Target, the transcriptional antiterminator Rof from Oceanospirillales: MPDADPFILDCDLHDYLEIACLFHYRVRLILTDQAPVEGVARTTLTESGSREWLRLDIGSEHRDIELHRLKQLEVLTPNARFREVRFR

Starting minibinder: NLKEIYELFEKLPSKTSKRLLRAAYWLARDYAKEGMSEDEIEELVSIFKEYINENMPDIDPKEKEILIEIFREIFEEIAKQQ

Structure prediction before any mutation:
């Protein structure tokens, strides 16, 4: 039994977000109860109390999107390692 | 070897560092599906270095060195499994 894998193979939300940030993907976020938002994935942020955010660069400014609000992430950058992730 | 990598992973002090290691593992497996060259390994290492420099400018230099070496080991180990 290969119980020697040191990492749990769970393709969760954070893995895709980190990859988008690593490659500076331009993404389109489909949100709950809000219009879609487009921008370049910059980094993820974690607040005390376990709230988590994705920072998007939008032109010369940024916007922090709480991960709870994400329904879907679409990658607009060509030749990306993934194209789309559905969260809810 | 994967056990040594796992032990290094457990010693890292930050949640952000651990998330980067999970992303490295994901990317290594994804690249390995098409075959991973030495050039691609160096490209991936460079991408992680740049991310750390841009978003973690105050990281302990020793932690940074450890992370980069772990990323390289992950990529090299998974590339061998092809």

All structures and binding effects described here are inferred by computation, not observed in experiments.

## Candidate 1: position 19

The binder bearing alanine in place of Arg19 is predicted to underperform the parent, here the starting design, by a wide margin. On the binder's second helix, Arg19 hydrogen-bonds to target His14 and Thr46, lies against Glu18 and forms a salt bridge with Glu52. With alanine, the complex cannot be modelled reliably, suggesting that this long, charged side chain is an anchor.

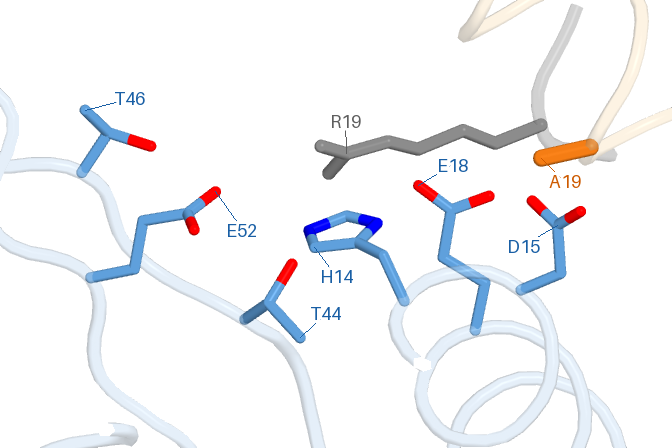
Alanine (orange) in place of Arg19 (gray), with target residues in blue, including His14, Glu18, Thr46 and Glu52. Throughout, dashed lines are the polar contacts of just the one model drawn; the text counts only contacts that most of the models share.

## Candidate 2: position 55

The variant with aspartate in place of Asn55, on the third helix, is predicted to perform worse than the parent. It trades contact with target Thr43 for a salt bridge to Arg42. Meanwhile binder Arg19 pairs with target Glu18 but loses its hydrogen bonds to His14 and Thr46, a cost that may outweigh the new charge pairs.

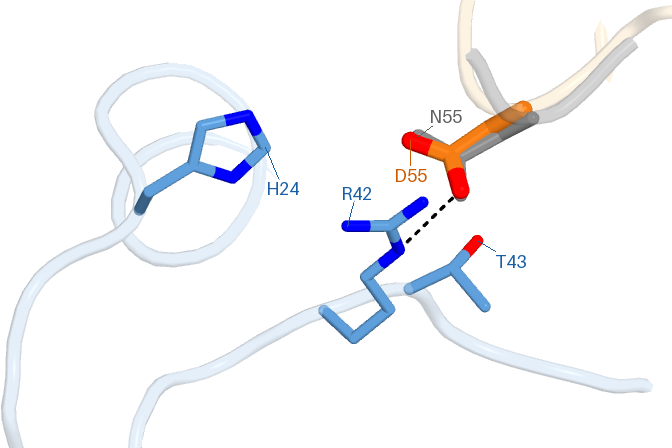
Aspartate in place of Asn55, near target His24, Arg42 and Thr43.

## Candidate 3: position 22

With histidine in place of Arg22, on the second helix, the modelled binder does better than the parent. Arginine forms salt bridges with target Asp12 and Asp15, whereas histidine only grazes Asp15, so the contacts do not explain the gain. This candidate becomes the parent.

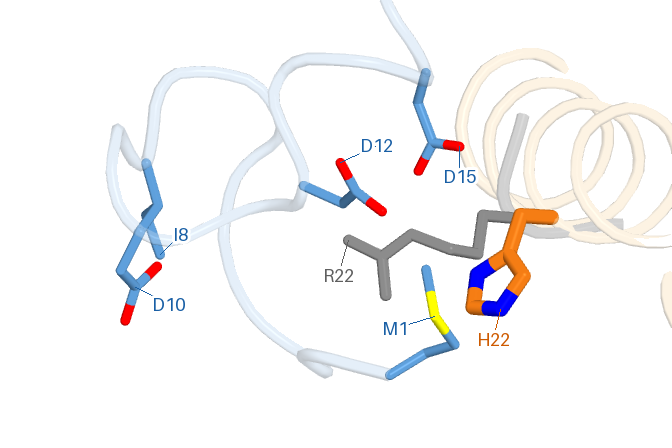
Histidine in place of Arg22, near target Asp10, Asp12 and Asp15.

## Candidate 4: position 30

The binder bearing serine in place of Asp30 is predicted to fall far short of the parent. The second helix's salt bridge to target Arg81 gives way to hydrogen bonds with the same residue, and binder Trp26 gains contact with target Cys11. Neutral hydrogen bonds seem a poor replacement for a negative charge beside this arginine.

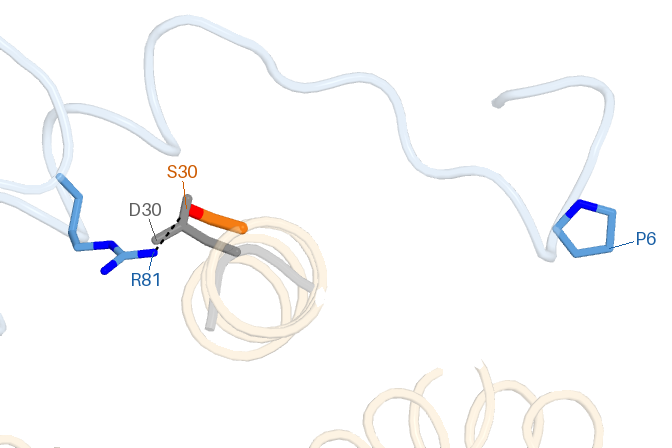
Serine in place of Asp30, with target Pro6 and Arg81.

## Candidate 5: positions 31, 37, 40 and 44

The variant with phenylalanine in place of Tyr31, threonine in place of Ser37, isoleucine in place of Glu40 and asparagine in place of Leu44 is predicted to perform better than the parent. Phe31, on the second helix, keeps contact with target Arg81 and adds Phe23, a natural partner for a nonpolar ring. Loop position 37 and third-helix position 40 have no lasting target contact before or after, and position 44 still only brushes target Phe23.

The binder also shifts. Its Ala23 meets target Asp15 and Glu18 and its Tyr25 meets Ile8, while its Trp26 leaves target Arg81 and its Leu27 leaves Ile19. No single substitution can be credited, and all four pass into the new parent.

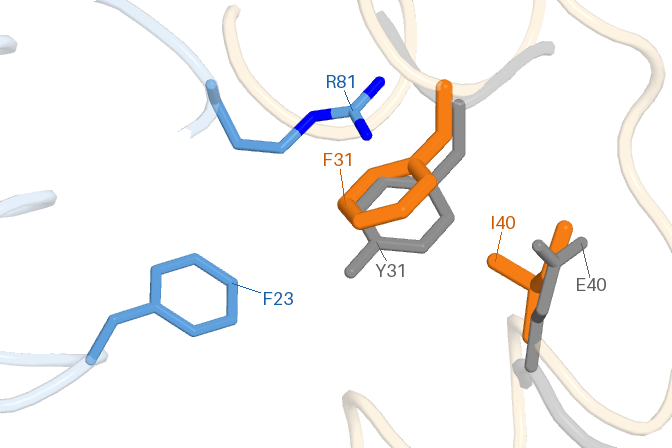
Phenylalanine in place of Tyr31 and isoleucine in place of Glu40, with target Phe23 and Arg81.

## Candidate 6: positions 2, 22, 25 and 47

With tryptophan in place of Leu2, phenylalanine in place of both His22 and Tyr25, and glutamate in place of Ile47, the modelled binder does much worse than the parent. Position 2 stays peripheral, and Phe25 retains contact with target Phe7 and Ile8. Phe22 cannot make the hydrogen bond that His22 now forms with target Asp15. Glu47, on the third helix, loses target Leu22 and sets a charge against Phe23. Either change could hurt, despite some added packing elsewhere, but neither is tested alone.

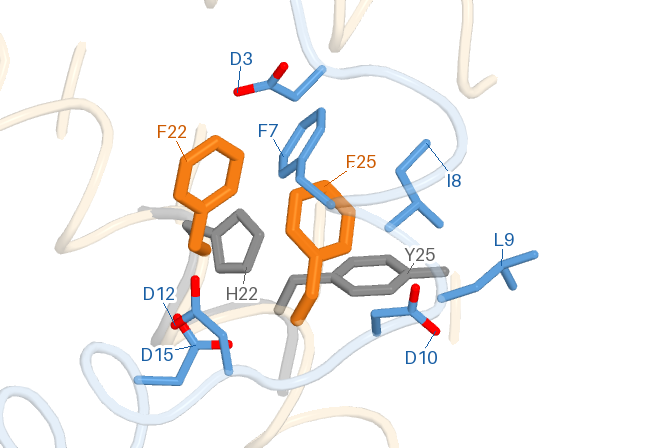
Phenylalanine in place of His22 and Tyr25, near target Phe7, Ile8 and Asp15.

## Candidate 7: position 27

The binder bearing tyrosine in place of Leu27 is predicted to underperform the parent badly. From the second helix, leucine rests against target Phe23, and tyrosine reaches Ile19 and Arg81 as well. Binder Ala23, however, loses a backbone hydrogen bond to target Asp15. The larger, more polar ring may disturb how the helix sits.

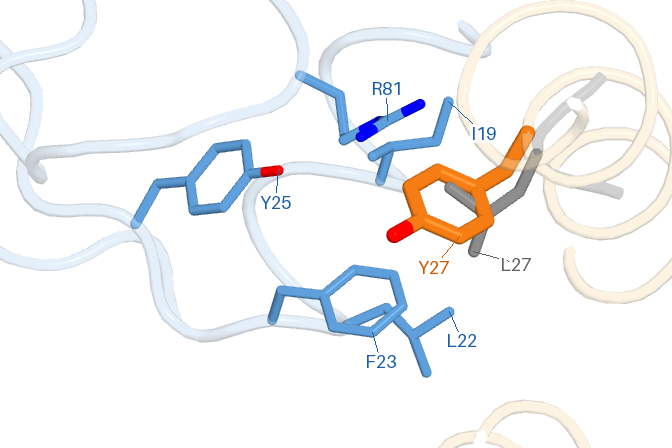
Tyrosine in place of Leu27, near target Ile19, Phe23 and Arg81.

## Candidate 8: position 18

The variant with glutamine in place of Lys18 is predicted to perform on par with the parent. Neither side chain holds a contact with the target from this second-helix position, so the charge appears dispensable. The parent keeps lysine.

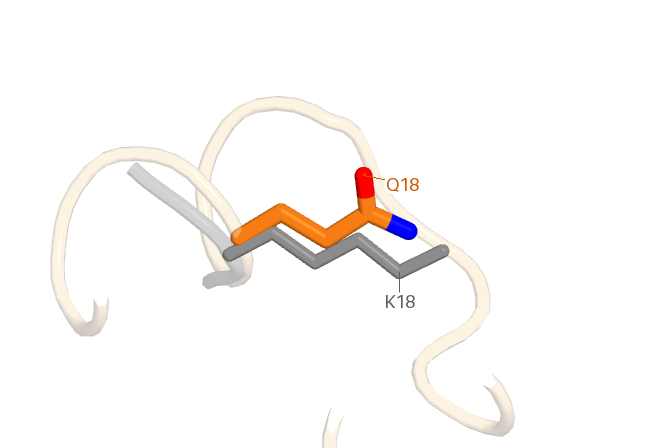
Glutamine in place of Lys18, with no target residue close enough to show.

## Candidate 9: positions 20, 27, 29 and 81

With arginine in place of Leu20, serine in place of Leu27, asparagine in place of Arg29 and glutamate in place of Gln81, the modelled binder does worse than the parent. Arg20 gains a salt bridge to target Glu18 and hydrogen bonds to Thr43 and the Thr44 backbone. Ser27 only skims target Ile19 and Phe23, and binder positions 29 and 25 both lose touch with target Ile8. Binder position 81 remains outside the interface. Lost packing may outweigh the polar gains, though the individual effects cannot be separated.

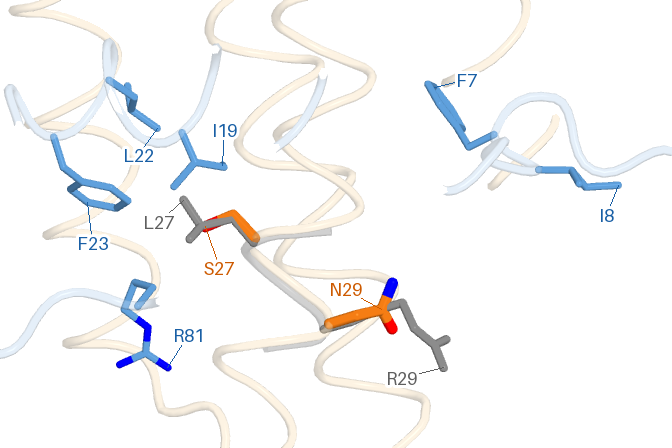
Serine in place of Leu27 and asparagine in place of Arg29, near target Ile8, Ile19 and Phe23.

## Candidate 10: position 55

The binder bearing aspartate in place of Asn55, now on the updated parent, is predicted to perform like that parent. A hydrogen bond to the backbone of target Arg42 becomes a salt bridge, and binder Tyr51 gains target His24, while binder Arg19 loses its hydrogen bond to target His14. Contact with target Thr43 survives this time, perhaps explaining why the earlier penalty disappears. Asparagine stays.

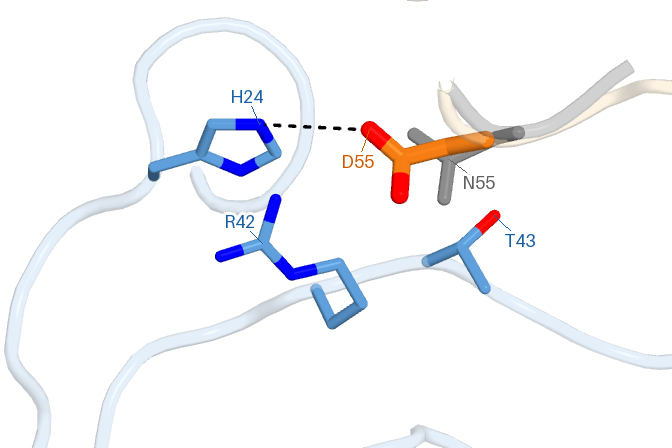
Aspartate in place of Asn55, beside target His24, Arg42 and Thr43.

## Candidate 11: position 27

The variant with glutamate in place of Leu27 is predicted to perform far worse than the parent. Leucine's contact with target Phe23 is hydrophobic, and with glutamate no dependable binding arrangement emerges. Burying a charge here is probably costly. Together with the tyrosine result, this points to a nonpolar side chain of moderate size.

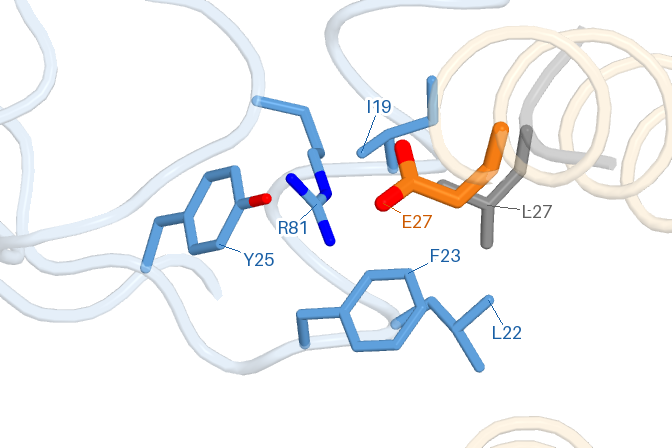
Glutamate in place of Leu27, near target Ile19, Leu22 and Phe23.

## Candidate 12: position 26

With leucine in place of Trp26, on the second helix, the modelled binder does about as well as the parent. Leucine preserves the contacts with target Tyr16 and Ile19 and adds Asp15. Binder Leu27 regains target Ile19, while binder Tyr25 loses Ile8. A smaller hydrophobic group seems sufficient, but the parent retains tryptophan.

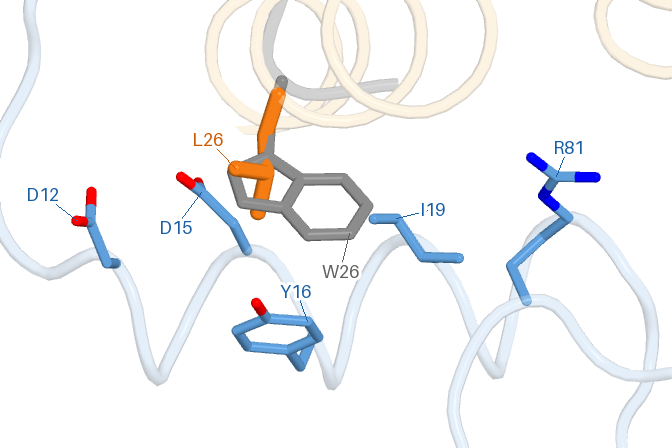
Leucine in place of Trp26, near target Asp15, Tyr16 and Ile19.

## Candidate 13: position 15

The binder bearing leucine in place of Lys15 is predicted to match the parent. Lysine, early in the second helix, makes no persistent target contact, and leucine merely brushes target Thr46 and Glu52, probably too lightly to matter. The substitution is not kept.

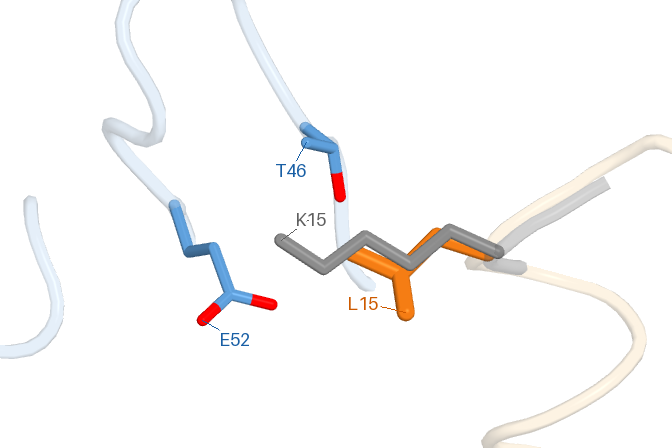
Leucine in place of Lys15, near target Thr46 and Glu52.

## Candidate 14: position 51

The variant with isoleucine in place of Tyr51 is predicted to perform much worse than the parent. On the third helix, tyrosine lies against target Cys21 and Leu22 and hydrogen-bonds to Thr43. Isoleucine lacks both the ring and the hydroxyl, and the binder's placement becomes uncertain. Hydrophobicity alone appears insufficient here.

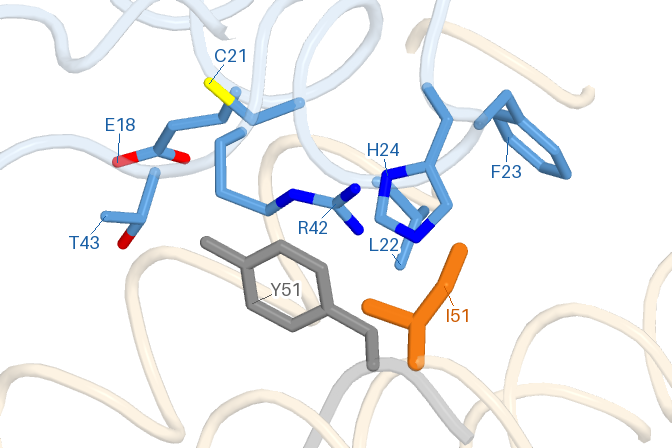
Isoleucine in place of Tyr51, near target Cys21, Leu22 and Thr43.

## Candidate 15: positions 30, 34, 48 and 51

With asparagine in place of Asp30, leucine in place of Glu34, methionine in place of Phe48 and leucine in place of Tyr51, the modelled binder does far worse than the parent. The substitutions remove the acids that pair with target Arg81 and the rings that cover target Leu22, and no reliable complex results. This agrees with the single substitutions at positions 30 and 51 but isolates nothing about 34 or 48.

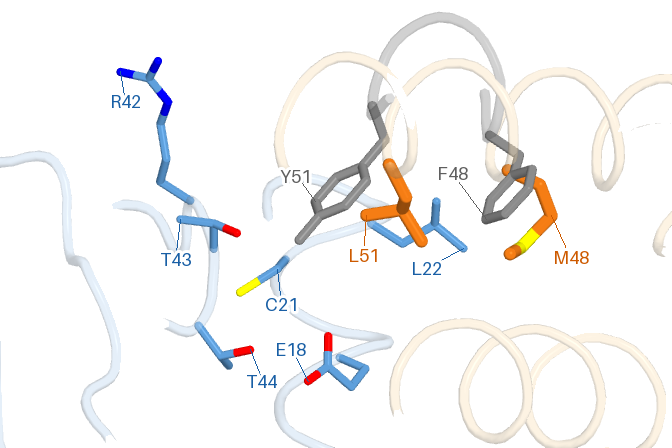
Leucine in place of Tyr51 and methionine in place of Phe48, overlaid on the parent's pose near target Cys21, Leu22 and Thr43.

## Candidate 16: position 6

The binder bearing arginine in place of Tyr6, on the first helix, is predicted to perform like the parent. Tyrosine's contacts with target Pro6 and Phe7 vanish, as does the hydrogen bond from binder Arg19 to target His14. Neither seems essential in this setting, and the parent is unchanged.

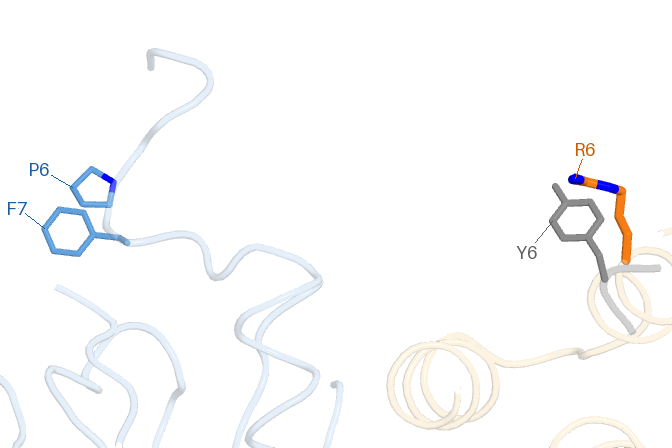
Arginine in place of Tyr6, near target Pro6 and Phe7.

## What the predictions favor

The best design is candidate 5, which carries His22, Phe31, Thr37, Ile40 and Asn44. It is predicted to perform far better than the starting binder, with a confidently modelled interface.

Final sequence: NLKEIYELFEKLPSKTSKRLLHAAYWLARDFAKEGMTEDIIEENVSIFKEYINENMPDIDPKEKEILIEIFREIFEEIAKQQ

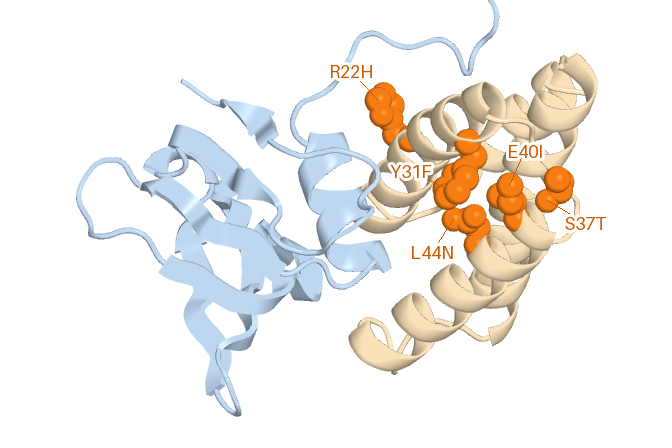
The final complex, with the target pale blue, the binder pale orange and the side chains that differ from the start as orange spheres.

The predictions favor a binder that covers the target's hydrophobic Ile19, Leu22 and Phe23 and anchors itself with polar contacts nearby. The best-supported choices are arginine at binder position 19 for target His14 and Glu52, an acid at 30 for Arg81, tyrosine at 51 for Cys21, Leu22 and Thr43, and leucine at 27 for Phe23. Histidine is preferred to arginine at 22, facing target Asp15. Binder Phe31, Ile47 and Phe48 complete the nonpolar surface and Glu34 also pairs with target Arg81, though none is tested alone. Position 26 accepts either tryptophan or leucine, and positions 6, 15 and 18 tolerate the substitutions tried.

The predictions argue against truncating Arg19, neutralizing Asp30, making Tyr51 aliphatic, or putting charge or a bulky polar ring at position 27. They also give no reason to prize salt bridges for their own sake: aspartate at 55 adds one without benefit, and histidine at 22 does better without any.